# Nanobody design against a Bacteroidota cupin domain-containing protein

The site on this cupin domain-containing protein from Bacteroidota posed a problem of mixed chemistry. Made largely of loops, it set tryptophan, proline and valine beside side-chain amides and exposed backbone. A binder had to cover the nonpolar surfaces without burying polar groups that had no partner.

Target sequence: MSKFLKNLCSQERNISLNSQFKITTLLFLCLMGCKNKTTIPDPLQAGWNNQSVCVVVEDNPKIRVLKCTFPPGVGHERHYHAAHFGYTIKGSKFRIKDTTGTREIDVPTGTEFYNEGIEWHEVLNIGDSIAEFLIIEPKTNSDK

Starting nanobody (VHH, 112 residues): EVQLVESGGGLVQAGGSLRLSCVASGIIVGDYIMAWYRQPPGNERDWVATISGDSIVYADSVKGRFTVSRDNAKNTLYLQMNSLEPEDTATYYCWDFRNDIWGQGTLVTVSS

Backbone model:
Amino acid sequence: MSKFLKNLCSQERNISLNSQFKITTLLFLCLMGCKNKTTIPDPLQAGWNNQSVCVVVEDNPKIRVLKCTFPPGVGHERHYHAAHFGYTIKGSKFRIKDTTGTREIDVPTGTEFYNEGIEWHEVLNIGDSIAEFLIIEPKTNSDK
Amino acid sequence: EVQLVESGGGLVQAGGSLRLSCVASGIIVGDYIMAWYRQPPGNERDWVATISGDSIVYADSVKGRFTVSRDNAKNTLYLQMNSLEPEDTATYYCWDFRNDIWGQGTLVTVSS
């Protein structure tokens, strides 16, 4: 029974579950304990205490540009990044948590960075200055 | 339209106390990220404290002396200021993060 349920959950992930003719059987199996992993939100979907910290500056077929703003004591709850270029409009000190642990760094105004992607991280402005970042996300063949 | 109106400023001797109020309209204080800032004469605005949900964070210069609270029934954010020092002299502002709206400010003067 356990191996059968694991195989169904794996197969369901590879096959879209939009079909109505599987609803009765798959619903019973899902209700019996097959948990789907929670999808980690992107930077726009993630916020801080149910309030967005990023706004869309540009969204066209080639790029999405976000401006993310963090007053002192405000952060960005767990989120992922696709490939992106970042620019620090206003810097501060940050606590960053990711898969490797937690670190505290000073992020100077004008710091620029490129990242191929981040599986997830959480950040918190632990400084006493408001922080602002510009995040530029290309929309090439790597994602939607 | 979002509006924030501060009050409760005045002249106080060093070591004294004041309570500032920020009355909001157009938002619900309990639902929003809000902050207190202050602008000393001739200087830029300095961060004092941030409230977000149940979390409150203070600047080091005011920790242990200042307390933020809110009254949801009155839609009001408070700043209780104790053990005031002359360096606390400033115009105090409340700020709404989401709408980027400031109040008009209330002047606090601490005499030595």

All structures and outcomes here came from comparing computed predictions, and none was measured. Numbering is sequential along each chain and follows no antibody scheme.

In the starting model, binder I33 lay against target W48, Q51 and V74, and framework W47 against target P72 and D128. In CDR2, T50 and S52 supplied hydrogen bonds while V57 met target G73. In CDR3, W95 and F97 shared target P71.

## Round 1: I33N and R98H

The I33N/R98H variant was predicted to lose affinity relative to the starting design. Binder I33 in CDR1 had covered target W48, Q51 and V74, whereas R98 in CDR3 only grazed target Q51. The variant could not be placed reliably. Trading a hydrophobic side chain for an amide may have been costly, but the two changes were not tested separately.

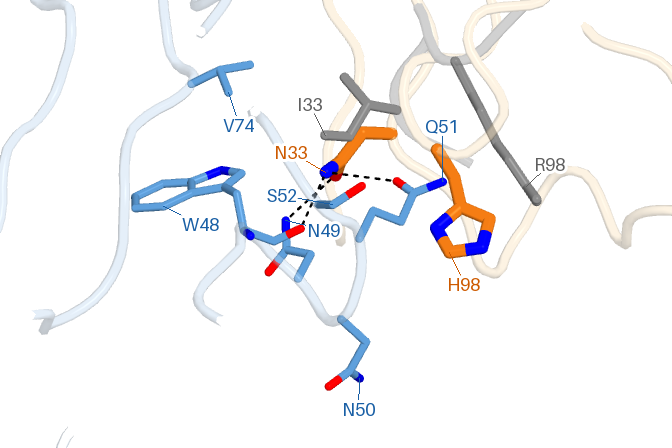
I33N and R98H, with old side chains in gray, new ones in orange and target residues, including W48, Q51 and V74, in blue. These views use one predicted model apiece and draw its polar contacts as dashes; the text counts only contacts that most of the models share.

## Round 2: I28N and R98K

The I28N/R98K variant was expected to bind more avidly than the starting design and became the current lead, carrying both changes forward. Binder position 28 in CDR1 had no consistent target contact before or after, and K98 brushed target Q51 much as arginine had. The contacts did not explain the gain or show which change produced it.

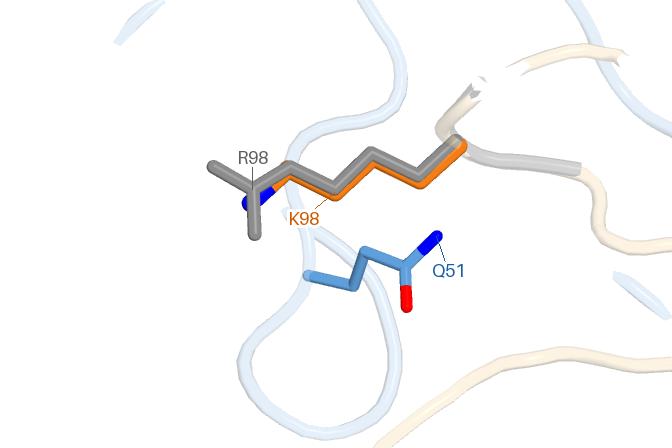
R98K beside target Q51.

## Round 3: S52W

In the S52W variant, predicted recognition was much poorer than in the current lead. Binder S52 in CDR2 had hydrogen-bonded to target W48 and N49, and its backbone also bonded to N49. With tryptophan, no dependable binding mode emerged. The large indole probably could not reproduce the close polar fit of a small hydroxyl.

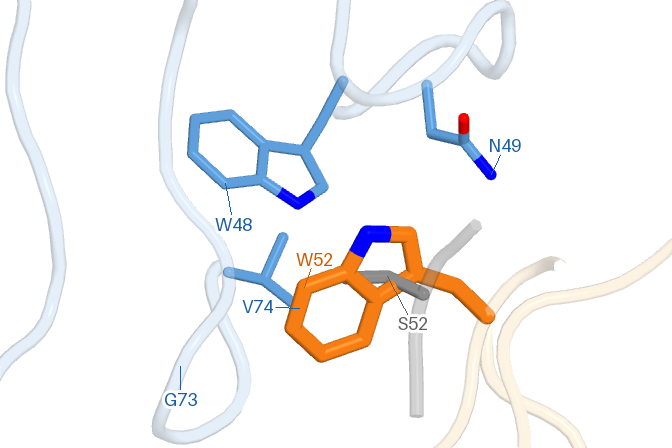
S52W with target W48, N49, G73 and V74.

## Round 4: F97L

With F97L, recognition was expected to deteriorate sharply. In the current lead, this CDR3 phenylalanine rested on target T69 and P71. Leucine touched both, as well as target V53, but contacts shifted elsewhere. Binder T50 lost its bond to the target P72 backbone and leaned on P71, while binder W47 left target D128. Backbone bonding to target Q51 passed from binder I33 to G30 and Y32. The aromatic ring may therefore have helped set the seating of the whole nanobody.

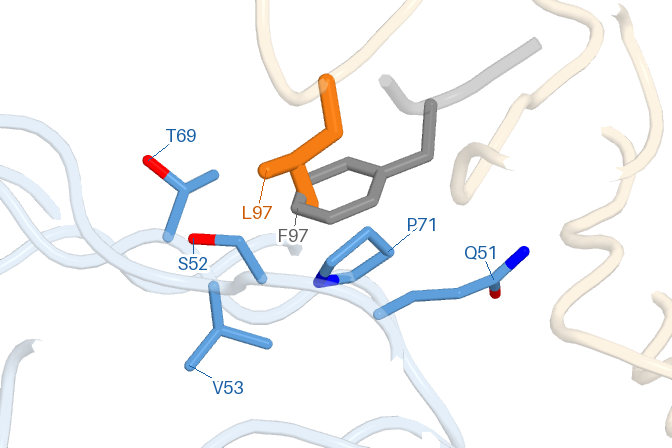
F97L with target V53, T69 and P71.

## Round 5: S52N

The S52N variant was predicted to lose much of the current lead's affinity. Where serine had bonded to target W48 and N49, asparagine gave no trustworthy complex. Polarity alone was apparently insufficient, perhaps because the longer amide presents its donor and acceptor at different distances and angles.

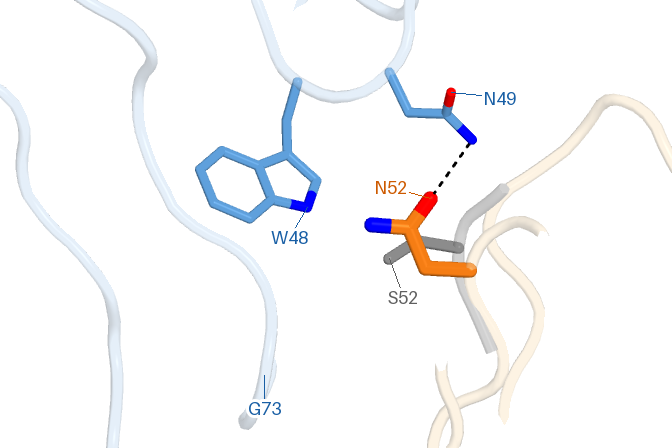
S52N with target W48, N49 and G73.

## Round 6: T50S

The T50S variant was expected to bind far less avidly than the current lead. Binder T50 in CDR2 had hydrogen-bonded to the backbone of target P72, and the variant's placement was uncertain. Serine retains the hydroxyl, so threonine's methyl group may have oriented that bond or filled the adjacent space.

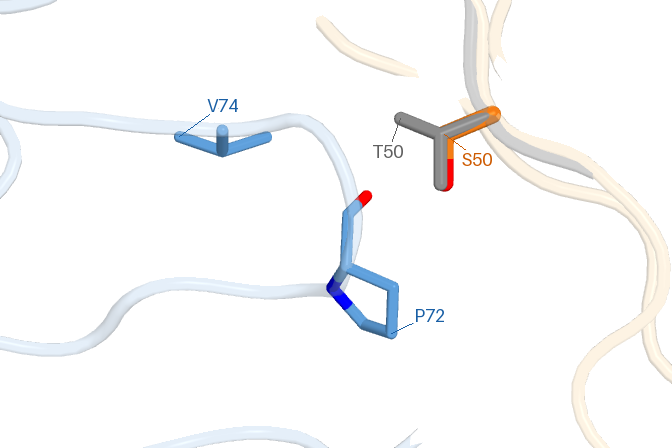
T50S, overlaid on the earlier design's pose, with target P72 and V74.

## Round 7: G53Q

In the G53Q variant, modelled recognition was poorer than in the current lead. Binder G53 in CDR2 had only skimmed target N49. Glutamine formed a hydrogen bond to target N50, but neighbouring binder S52 lost its bond to target W48 and its backbone bond to target N49. The new contact apparently did not repay that disturbance.

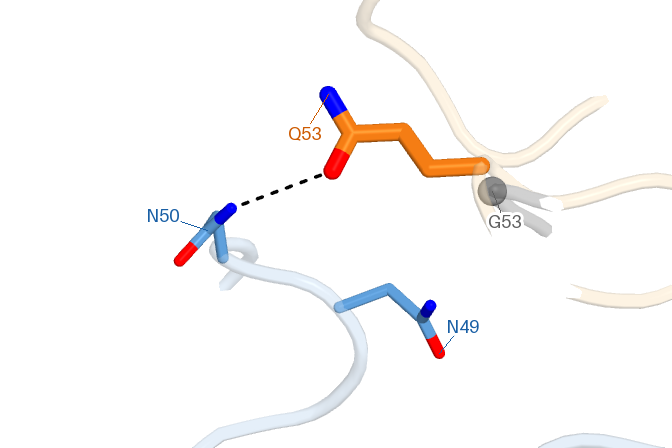
G53Q with target N49 and N50.

## Round 8: M34L

With M34L, recognition was predicted to improve, and the change joined I28N and R98K in the current lead. Neither side chain at this CDR1 position made steady contact with the target, and binder S52 actually lost hydrogen bonding to target N49. The contacts left the gain unexplained, although leucine might have adjusted the nanobody's internal packing next to I33.

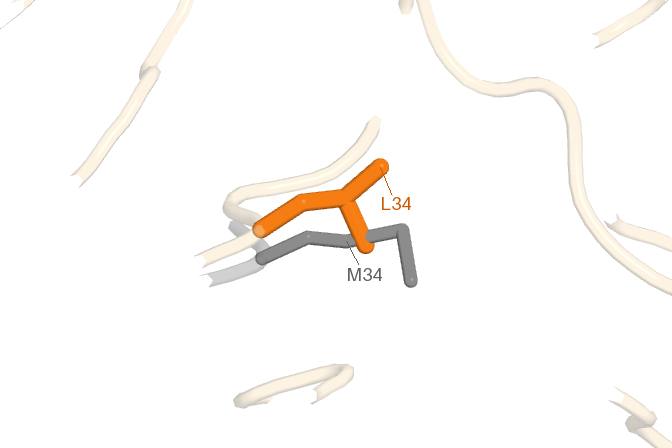
M34L, with no target residue near enough to be drawn.

## Round 9: T50Y and S52F

The T50Y/S52F variant showed a large predicted loss of affinity against the new lead. Binder T50 had bonded to the target P72 backbone and binder S52 to target W48. With aromatic rings at both positions, no convincing arrangement was found. Crowding was plausible, though neither change could be singled out.

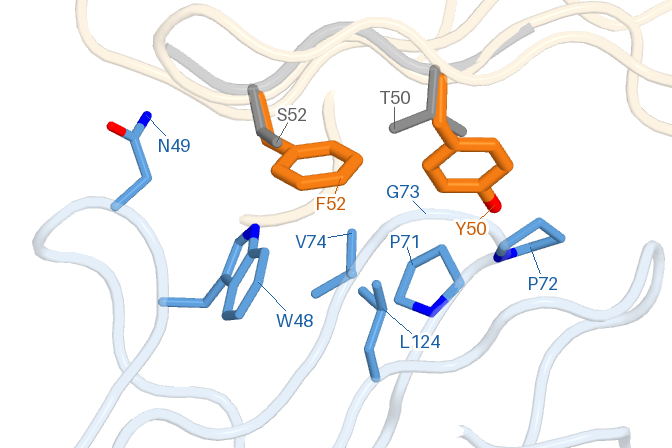
T50Y and S52F, overlaid on the earlier design's pose, with target W48, N49, P72 and V74.

## Round 10: I33L

The I33L variant was computed to bind much less avidly than the current lead. Isoleucine had spanned target W48, N49, Q51 and V74, but leucine kept only V74. Binder S52 also switched its hydrogen bond from target W48 to N49. Because the two side chains are isomers, the result pointed to branching and shape as well as hydrophobicity.

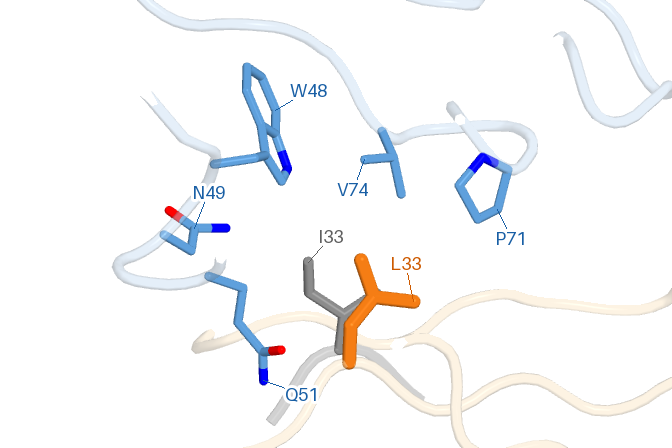
I33L with target W48, N49, Q51 and V74.

## Round 11: S52W and G53L

In the S52W/G53L variant, predicted recognition was far poorer. The current lead had binder S52 bonded to target W48 and G53 lightly touching target N49, while the variant had no reliable placement. S52W had already fared badly alone in an earlier lead, and adding leucine beside it brought no rescue.

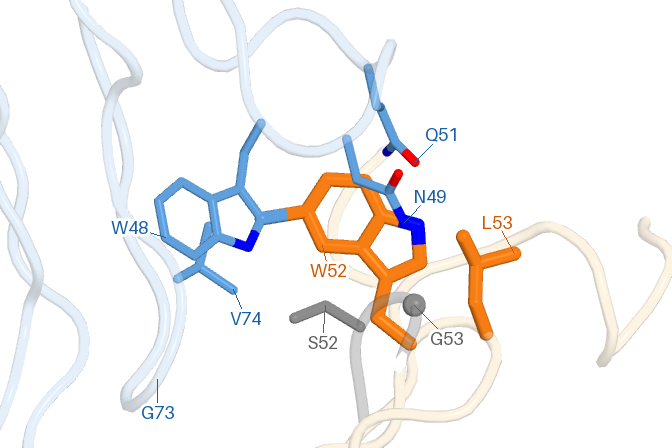
S52W and G53L with target W48, N49, Q51 and V74.

## Round 12: T50A

With T50A, recognition was expected to fall well below that of the current lead. Alanine has no hydroxyl to offer the target P72 backbone, and the modelled complex became uncertain. Together with T50S, this suggested that the position needed both threonine's hydroxyl and its branched shape.

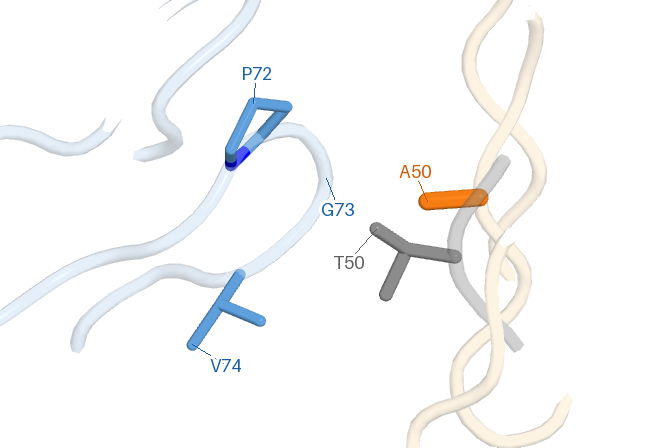
T50A with target P72, G73 and V74.

## Round 13: S52D and K98E

The S52D/K98E variant was predicted to lose a great deal of affinity. In the current lead, binder S52 bonded to target W48 and K98 lay along target Q51. The variant had no credible binding mode. Stripping water from carboxylates beside these neutral residues may have been expensive, but the share of each change remained unknown.

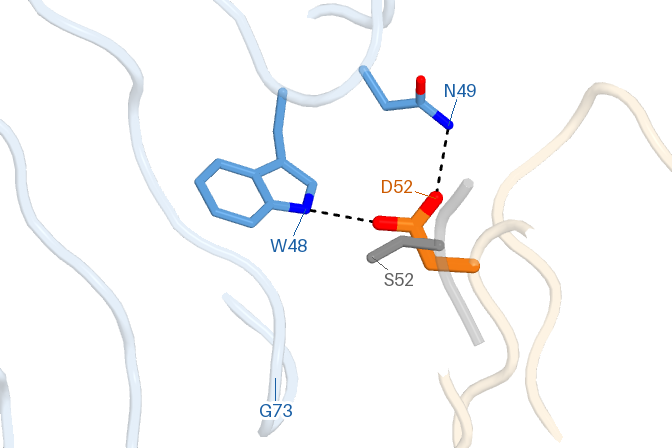
S52D with target W48, N49 and G73.

## Round 14: W95F

The W95F variant was expected to bind far more weakly than the current lead. Binder W95 in CDR3 had sat against target P71, and with phenylalanine the nanobody could not be positioned with confidence. Proline rings pack well on aromatic faces, and the smaller ring may have lacked the indole's reach.

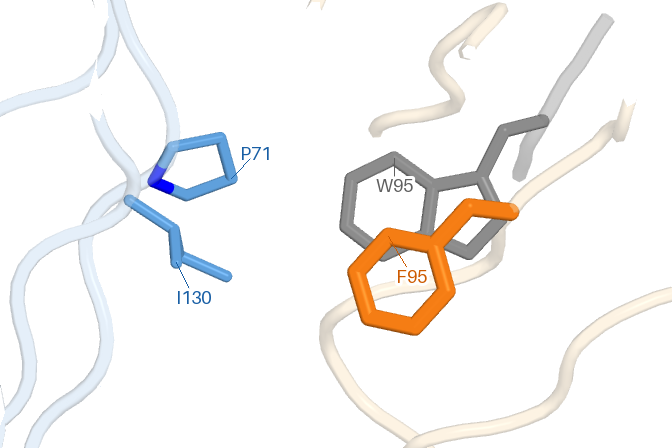
W95F with target P71 and I130.

## Round 15: W95L

In the W95L variant, computed recognition was much poorer than in the current lead. Leucine left target P71 and only grazed target I130. Binder F97 lost target V53, and K98 lost target Q51, which bonded to the binder D31 backbone. Binder S52 swapped target W48 for N49. Tryptophan's broad face thus seemed to support contacts beyond its own.

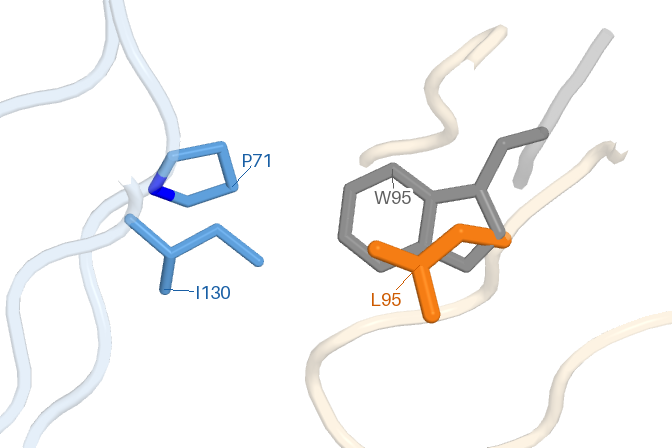
W95L with target P71 and I130.

## Round 16: V57Y and W95I

With V57Y and W95I, recognition was predicted to deteriorate greatly. In the current lead, V57 in CDR2 covered target G73 and W95 covered target P71, but the variant's contacts could not be assigned reliably. The other W95 replacements made loss of the indole a plausible cause, while the effect of V57Y was never isolated.

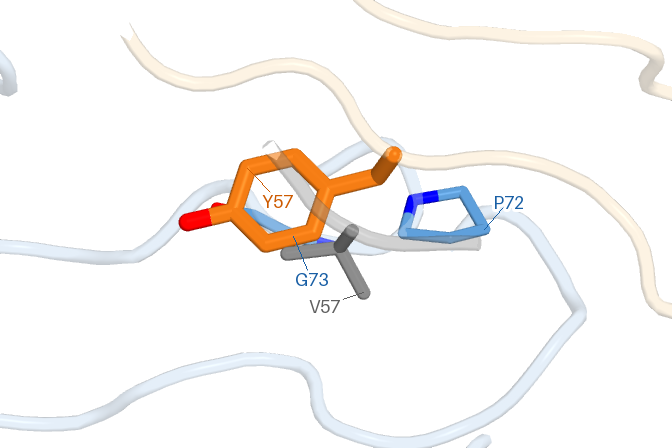
V57Y with target P72 and G73.

## Round 17: G53R and F97R

The G53R/F97R variant fell far below the current lead in predicted affinity. Binder G53 had just reached target N49, and F97 had covered target V53, T69 and P71. No well-defined complex resulted. Arginine may have suited neither the CDR2 turn nor that largely nonpolar patch, but the two effects could not be separated.

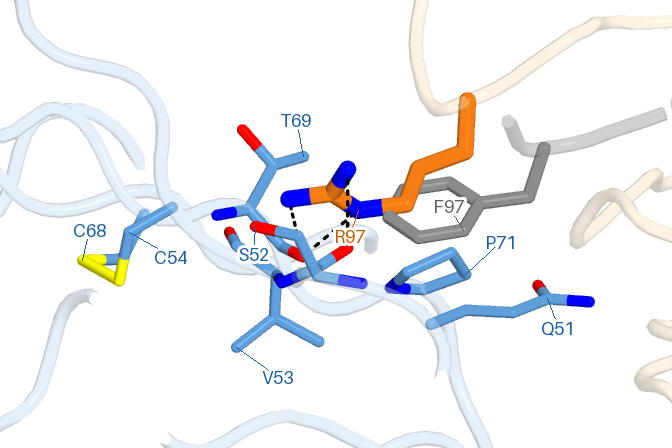
F97R with target V53, T69 and P71.

## The design with I28N, M34L and R98K

The best design overall came from round 8 and carried I28N, M34L and R98K. It was predicted to bind far better than the starting nanobody, with moderate confidence in the modelled interface.

Final sequence: EVQLVESGGGLVQAGGSLRLSCVASGINVGDYILAWYRQPPGNERDWVATISGDSIVYADSVKGRFTVSRDNAKNTLYLQMNSLEPEDTATYYCWDFKNDIWGQGTLVTVSS

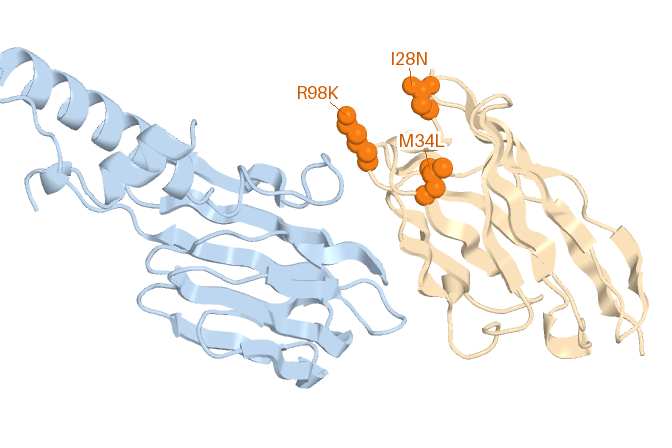
The whole final complex, with the target in pale blue, the binder in pale orange and side chains that differ from the start as orange spheres.

The predictions favored keeping the central contacts closely matched in shape. On the nonpolar side, that meant β-branched I33 against target W48 and V74, a broad indole at binder 95 on target P71, and an aromatic ring at binder 97 across target V53, T69 and P71. On the polar side, it meant small hydroxyl side chains, with binder T50 bonding to the target P72 backbone and binder S52 to target W48. Binder W47, V57 and K98 completed the interface, although none was tested alone.

The predicted gains came from changes outside that centre, for reasons the contacts did not reveal. The models argued against enlarging binder positions 52 or 53, trimming T50 or W95, substituting leucine at 33 or 97, and paired changes that brought charge into the central contacts.